# Designing a minibinder against a NUDIX hydrolase

This site on a NUDIX hydrolase from Chryseomicrobium poses a mixed chemical problem. A strand offers backbone groups that need hydrogen-bond partners, while the helix beside it mingles greasy side chains with charged ones. An 80-residue minibinder has to cover the nonpolar surface without stranding polar groups away from water.

Target sequence: MKTIKCTGVRAILVKDNKLLMMKSNRGDYKFPGGGMEEGEDEVTALAREIREETGYTDFVIAGLAGTVIQAHPDIYLTDAWYYQTSPYYLVILKSDATQPLALTEDEIDHGFHAVWTTPKEAIQANEAVPINPFLNFYIERENLVLQVVQDRWMPKEETLHAND

Starting binder: MRRSELRELIEDMIELAIEDFDDDDDDRPALFRDAGGRPVVYVRWPNSGGNRQLIVVLFEDDDDEVEIDEDELRRAFRRR

Predicted structure:
Amino acid sequence: MKTIKCTGVRAILVKDNKLLMMKSNRGDYKFPGGGMEEGEDEVTALAREIREETGYTDFVIAGLAGTVIQAHPDIYLTDAWYYQTSPYYLVILKSDATQPLALTEDEIDHGFHAVWTTPKEAIQANEAVPINPFLNFYIERENLVLQVVQDRWMPKEETLHAND
Amino acid sequence: MRRSELRELIEDMIELAIEDFDDDDDDRPALFRDAGGRPVVYVRWPNSGGNRQLIVVLFEDDDDEVEIDEDELRRAFRRR
Repeated sequence: MKTIKCTGVRAILVKDNKLLMMKSNRGDYKFPGGGMEEGEDEVTALAREIREETGYTDFVIAGLAGTVIQAHPDIYLTDAWYYQTSPYYLVILKSDATQPLALTEDEIDHGFHAVWTTPKEAIQANEAVPINPFLNFYIERENLVLQVVQDRWMPKEETLHAND
Repeated sequence: MRRSELRELIEDMIELAIEDFDDDDDDRPALFRDAGGRPVVYVRWPNSGGNRQLIVVLFEDDDDEVEIDEDELRRAFRRR
């Protein structure tokens, strides 16, 4: 049994009570981010992915929020396992300055585009889309992370007055 | 258990599951949460309509300890 290990860096970017996500032409959401290129550290890779996928150029990667570990059978290689580590970083947008996007063919084909949304809306959308290991294998991961984001980094509707 | 202890346990169980993978149909997704209700471990076997997927969520601002029954966690990995 062969194990393929990779790292995918992801952004938690909250602004004005909204979360920046990538939405596909199927309606499901994932966090901005992607794999690391040769010689990159995690912060460099994430900064590049944010620019390429969202166009935003004026941000600070403020720190590691947490890590997700995934393991599953590889969809391409027989008798191989995929082992993915996904560090999620807090990102602060400093201005709305942008550059042209640099999406991959796969991202264009899937219609990925940046959307300001909420964890609740993203979870609901993801639950409505069937899981297909070739198209949206990330849904289960992202919905778990979205629950954490809602709890820790989004305003709670009842926080100020819920039990006063 | 401490979060670092949970990570080590999970990494060990992943290695064992990869070596001893069996396409069995006796599974149901299992979700383990911390005391605050946040997801920590999610296990879904291939026979539940997809690929086996283990997802472990380790966020740094969580407390140092997670209340998970280790025997129940091990059983979730071996639900055959």

Every structure here, and every rise or fall in binding, comes from computation, with no measurement to confirm it. Mutations are always in the binder, and each variant is built from and compared with the running best, initially the starting design.

## 1. R38M

Binder loop residue R38 lies against target V148, D151 and R152, forming a salt bridge with D151 close to the like charge of R152. What happens when methionine removes both attraction and repulsion?

Result: Predicted affinity is essentially unchanged, and the starting design stays. M38 still touches target V148 and D151. The two electrostatic effects may roughly cancel.

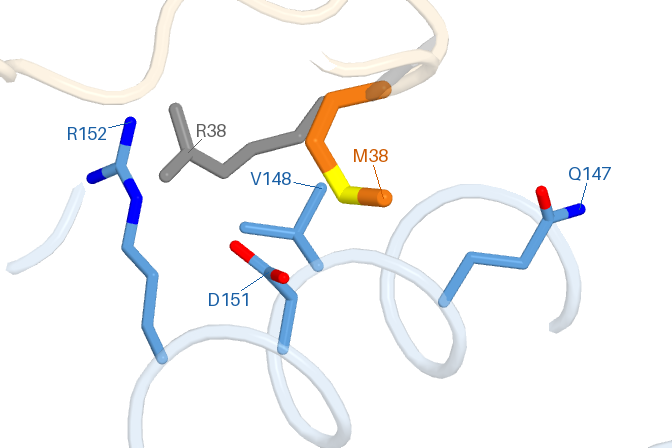
R38M beside target Q147, V148, D151 and R152, with the old side chain gray, the new one orange and target residues blue. The close-ups each come from a single predicted structure, whose polar contacts are dashed; the discussion ignores those that don't recur across predictions.

## 2. R7Y and I18M

In the binder's first helix, R7 rests on target I69, and I18 on target M1 and W81. How do an aromatic ring and a flexible nonpolar chain compare?

Result: The pair leaves predicted affinity about level and is not kept. Both new residues retain the old partners, and binder I14 and W45 now reach target W81. One nonpolar contact appears to substitute for another.

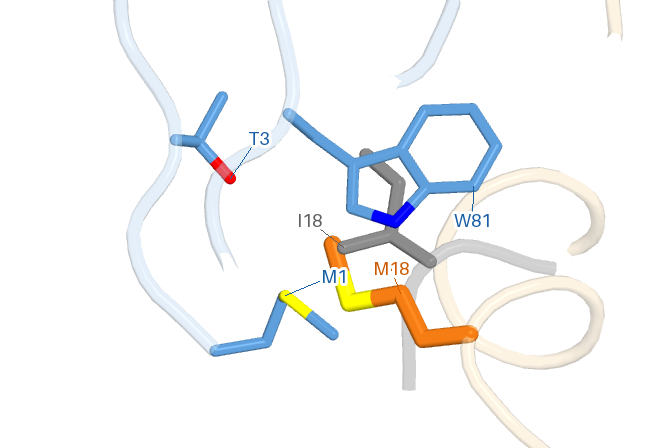
I18M with target M1, T3 and W81.

## 3. F21L and R38L

Binder loop residue F21 touches target W81, while R38 pairs with target D151. What does leucine do at both positions?

Result: There is no appreciable change in predicted affinity, so the running best stands. L21 has no steady target contact, and L38 touches only D151. Neither the ring nor the salt bridge seems essential.

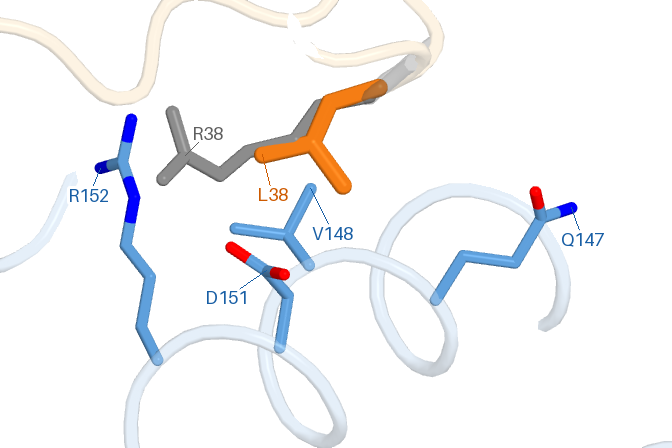
R38L with target Q147, V148, D151 and R152.

## 4. I55R and L58S

In the binder's third strand, I55 nestles against target Q70, E140, R141 and L144, and L58 makes a backbone hydrogen bond with target T67. How does the strand respond to arginine and serine?

Result: Predicted affinity decreases sharply, no reliable pose emerges, and the variant is dropped. Arginine may be hard to bury beside target R141, and serine removes nonpolar bulk, but their effects cannot be separated.

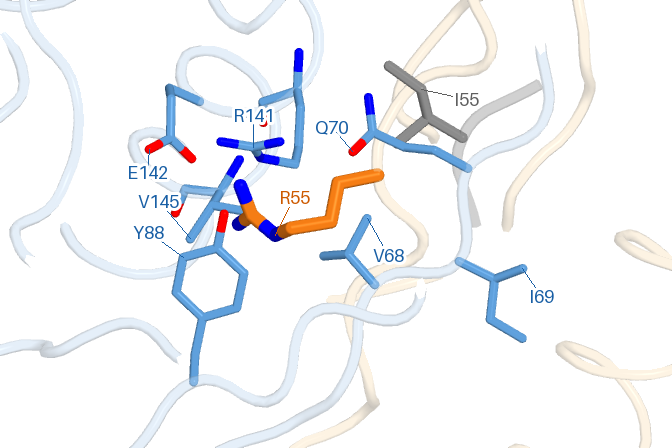
I55R, laid onto the earlier design's pose, with target V68, I69, Q70, Y88, R141, E142 and V145.

## 5. Y42H and V56P

Y42, in the binder's second strand, hydrogen-bonds to target E140 and touches L144. Third-strand V56 pairs its backbone with target I69. What follows from histidine and proline here?

Result: A large decrease in predicted affinity rules the pair out, and the binder cannot be placed with confidence. Proline lacks the backbone NH used in strand pairing, making it a plausible cause, though histidine may contribute.

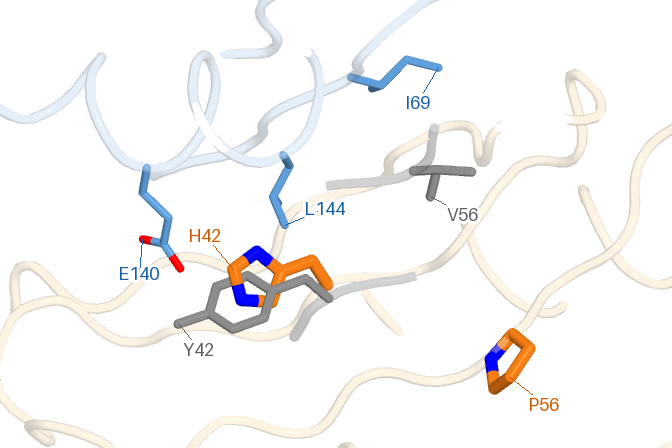
Y42H and V56P with target I69, E140 and L144.

## 6. Q53N

Q53, in the binder's third strand, hydrogen-bonds to target Q70 and E140. What if its amide sits on a chain one carbon shorter?

Result: Predicted affinity increases, and this becomes the running best. N53 only grazes target Q70, A71, H72 and E140. Elsewhere, binder E15 gains a salt bridge with target K5, I14 trades target A71 for I69, and E60 settles against target A65, while R7 and R33 lose contacts. The shorter chain may let the whole binder seat differently, since its own contacts do not explain the gain.

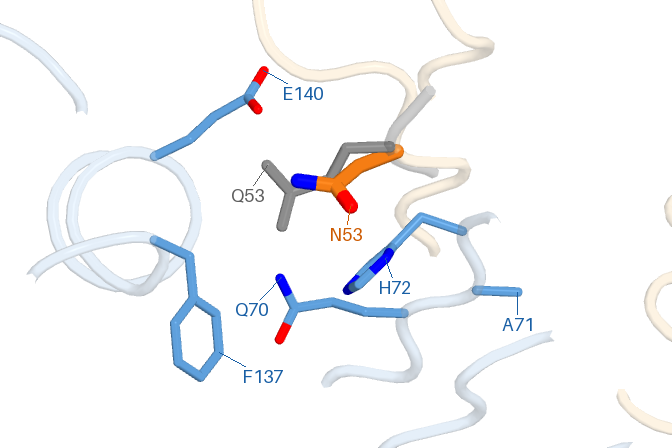
Q53N with target Q70, A71, H72, F137 and E140.

## 7. V56I

Binder V56 holds target I69 through a backbone hydrogen bond. What difference does one extra carbon make?

Result: Predicted affinity decreases, so valine stays. The pose shifts, and I56 lies against target E140, R141 and L144 instead of pairing with I69. The salt bridge from binder E15 to target K5 also disappears. The added bulk may disfavor the original strand alignment.

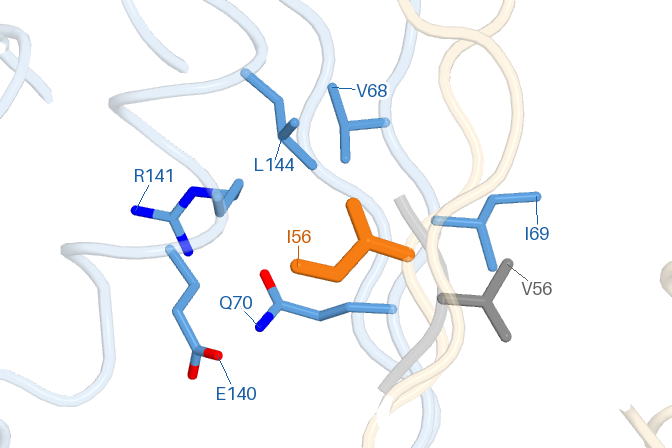
V56I, with the old binder laid onto the new pose, beside target V68, I69, Q70, E140, R141 and L144.

## 8. I18T

Binder I18 covers target M1 and W81. Threonine is similarly branched, but smaller and polar. How does it compare?

Result: The mutation brings a steep decrease in predicted affinity and is discarded. T18 hardly reaches M1, the pose moves, and the salt bridge to target K5 is lost. Since methionine is tolerated in variant 2, this position probably needs nonpolar bulk more than an exact shape.

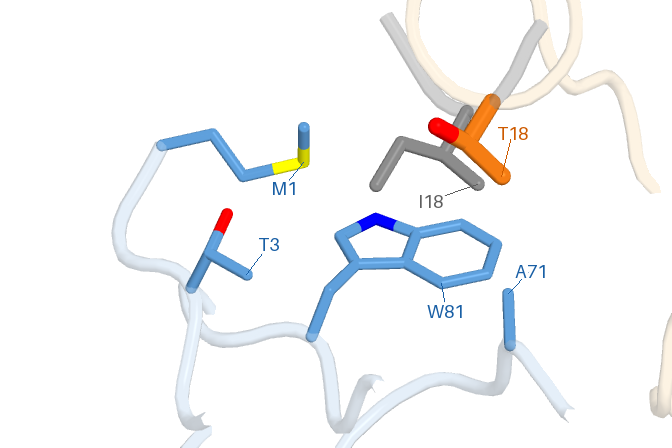
I18T with target M1, T3, A71 and W81.

## 9. L54V and L58Q

Binder L54 touches target A71 and pairs with its backbone, while L58 pairs with target T67. What do valine and glutamine change along this strand?

Result: Predicted affinity decreases greatly, leaving the running best in place. Both backbone bonds survive, but V54 no longer nestles against A71, and the binder's contacts with the target rearrange around its first helix. The leucines may help brace that helix against the strand, though neither is tested alone.

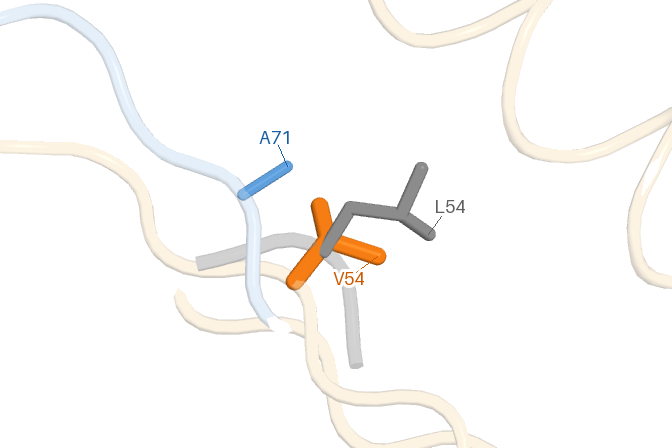
L54V with target A71.

## 10. I14V and D22S

Binder helix residue I14 sits on target I69 and Y83, while loop residue D22 has no steady target contact. What comes of trimming one and neutralizing the other?

Result: The pair increases predicted affinity and is carried forward. V14 keeps both partners, S22 makes no lasting contact, and binder Y42 comes away from target L144. These contacts do not account for the gain, and neither mutation can be credited alone.

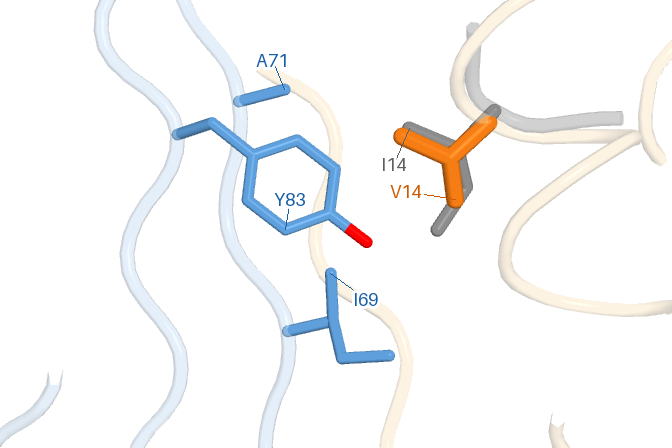
I14V with target I69, A71 and Y83.

## 11. R7K and S48I

Binder R7 now only brushes target T67, I69 and T85, and loop residue S48 hydrogen-bonds to target E140. How do lysine and isoleucine fare?

Result: Predicted affinity increases, giving a new running best. K7 has no steady target contact, while I48 lies against E140. Binder N53 gains a hydrogen bond to target Q70, which I55 also contacts. Closer packing around Q70 and E140 may explain the gain, although the two mutations are not separated.

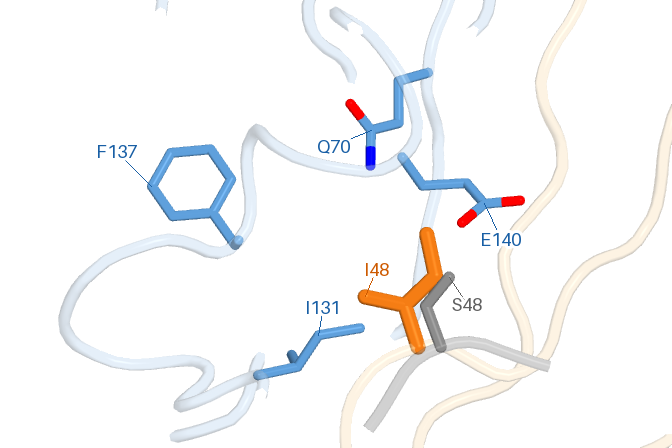
S48I with target Q70, I131, F137 and E140.

## 12. P46L and V57M

Binder loop residue P46 rests on target E140, and strand residue V57 on target V68. What do longer nonpolar side chains do?

Result: Predicted affinity holds about steady, and neither mutation is kept. M57 reaches target L144 and V145 as well as V68, and binder N51 gains hydrogen bonds to target H72 and P73. However, L46 scarcely meets E140, and binder R44 loses its salt bridge there. Gains and losses may offset each other.

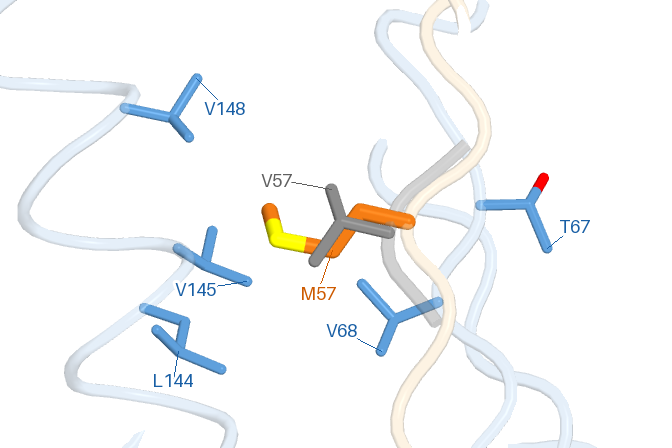
V57M, made alongside P46L, with target T67, V68, L144, V145 and V148.

## 13. V57M

Binder V57 contacts target V68. What does methionine do with P46 left in place?

Result: Again predicted affinity barely moves, and valine stays. M57 makes the same added contacts with target L144 and V145, so P46L is unlikely to have masked a benefit. Ordering a flexible side chain may cost what the extra packing earns.

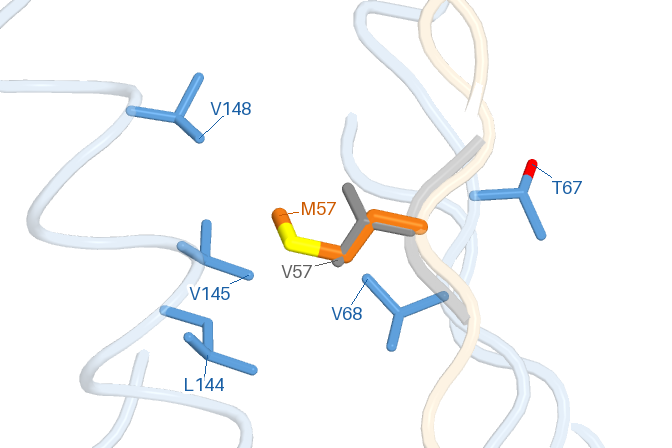
V57M with target T67, V68, L144, V145 and V148.

## 14. F59P

F59, at the end of the binder's third strand, leans on target V148. What happens with proline in its place?

Result: The decrease in predicted affinity is large, and F59 is retained. P59 touches target R152 instead, binder R38 approaches that like charge, and N53 loses its hydrogen bond to target Q70. Proline probably both removes nonpolar cover and distorts the strand's end.

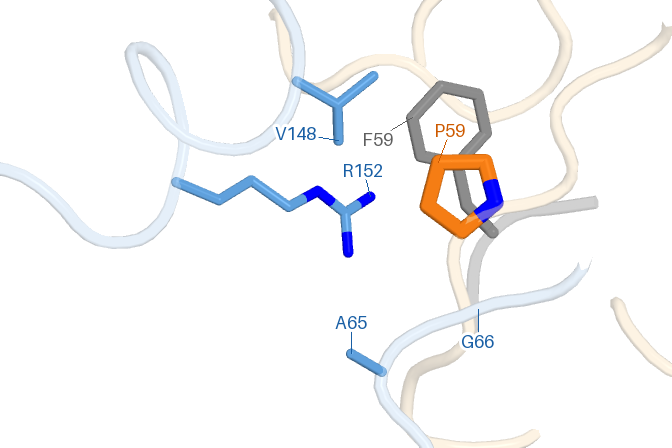
F59P with target A65, G66, V148 and R152.

## 15. R44G and I48V

R44, in the binder's second strand, forms a salt bridge with target E140 and touches L144. Binder I48 also rests on E140. How does shrinking both play out?

Result: Predicted affinity stays about the same, as does the running best. G44 has no steady target contact, while V48 touches target I131, F137 and E140. Either the salt bridge contributes little or the new packing compensates.

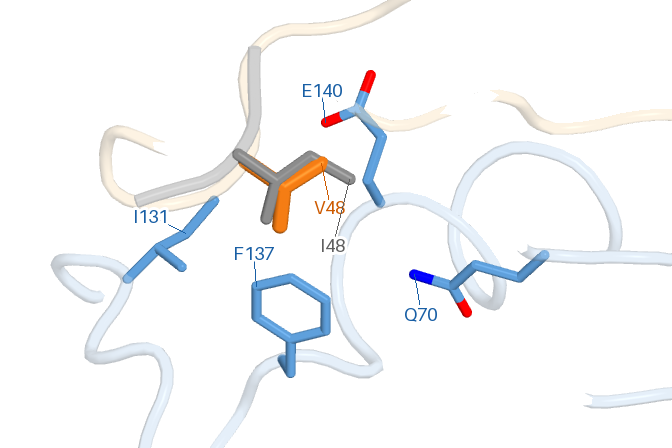
I48V with target Q70, I131, F137 and E140.

## 16. R52Y and L58Q

Binder strand residue R52 skims target A71, H72 and P73, and L58 pairs with the backbone of target T67. What do tyrosine and glutamine bring?

Result: Predicted affinity decreases markedly, and the variant is set aside. Contacts at both positions are unchanged and offer no explanation. Every variant with a polar residue at 58 fares poorly, which suggests that leucine supports the binder's own packing, but each carries another mutation too.

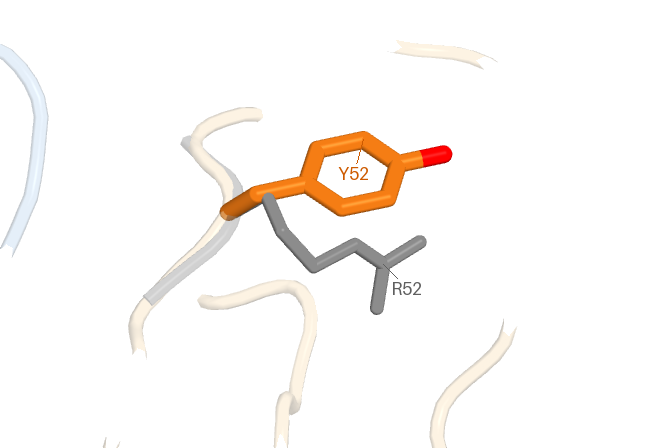
R52Y, with no target residue close enough to be drawn.

## 17. V14K and P46R

Binder V14 meets target I69 and Y83, and P46 meets target E140. What is the effect of a positive charge at each position?

Result: Predicted affinity decreases steeply and no dependable pose is found, so both are rejected. Lysine would put a charge on a largely nonpolar patch that accepts isoleucine or valine. That is a likely cause, though arginine could also disturb the loop.

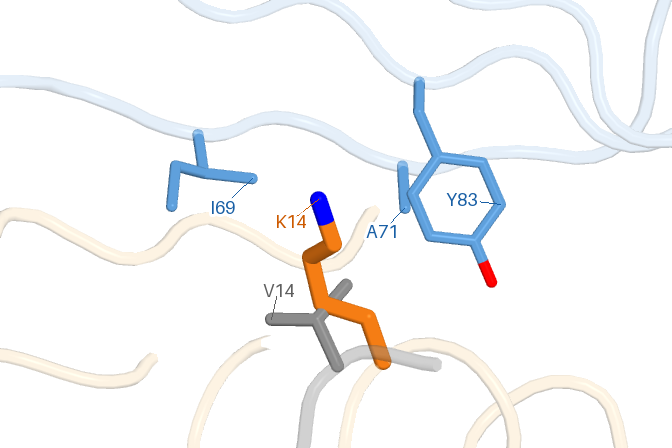
V14K with target I69, A71 and Y83.

## 18. V56W

Binder V56 pairs with the backbone of target I69. How does a large aromatic side chain sit here?

Result: With tryptophan, predicted affinity decreases sharply, and valine stays. W56 makes only glancing contact with target T67 and V68, and the bond to I69 is gone. Together with the isoleucine and proline variants, this suggests that pairing here needs a compact side chain and an available backbone NH.

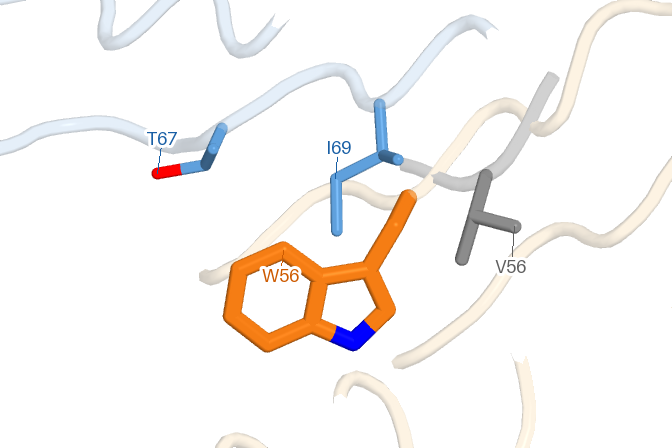
V56W with target T67 and I69.

## The final design

The overall best is variant 11, carrying R7K, I14V, D22S, S48I and Q53N. Its predicted affinity is far above that of the start, and its interface is modelled with confidence.

Final binder: MRRSELKELIEDMVELAIEDFSDDDDDRPALFRDAGGRPVVYVRWPNIGGNRNLIVVLFEDDDDEVEIDEDELRRAFRRR

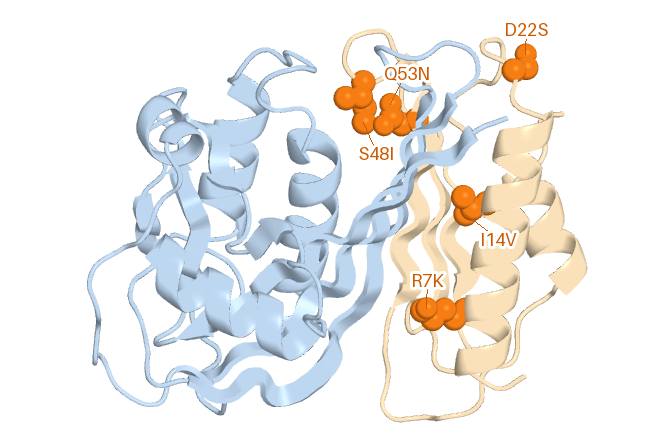
The final complex, with the target pale blue, the binder pale orange and side chains that differ from the start as orange spheres.

## What this target wants

The predictions favor an intact strand pairing, with binder L54, V56, L58 and E60 bonded to the backbone of target A71, I69, T67 and A65. Valine is preferred at 56, and keeping leucine at 54 and 58 is the safer choice. Between them, nonpolar I55, V57 and F59 cover target L144, V68 and V148, with no predicted benefit from lengthening 57.

On the binder's helix, the predictions favor a compact nonpolar residue at 14, against target I69 and Y83, and a larger one at 18, against target M1 and W81. Near target Q70 and E140, they favor asparagine at 53 and, less certainly, a branched nonpolar residue at 48. The charges at binder 38 and 44 appear replaceable.

The changes to avoid, by these predictions, are proline in the pairing strand, extra bulk at 56 and a small polar residue at 18. Paired mutations also caution against charge at 14 or 55 and polar residues at 58.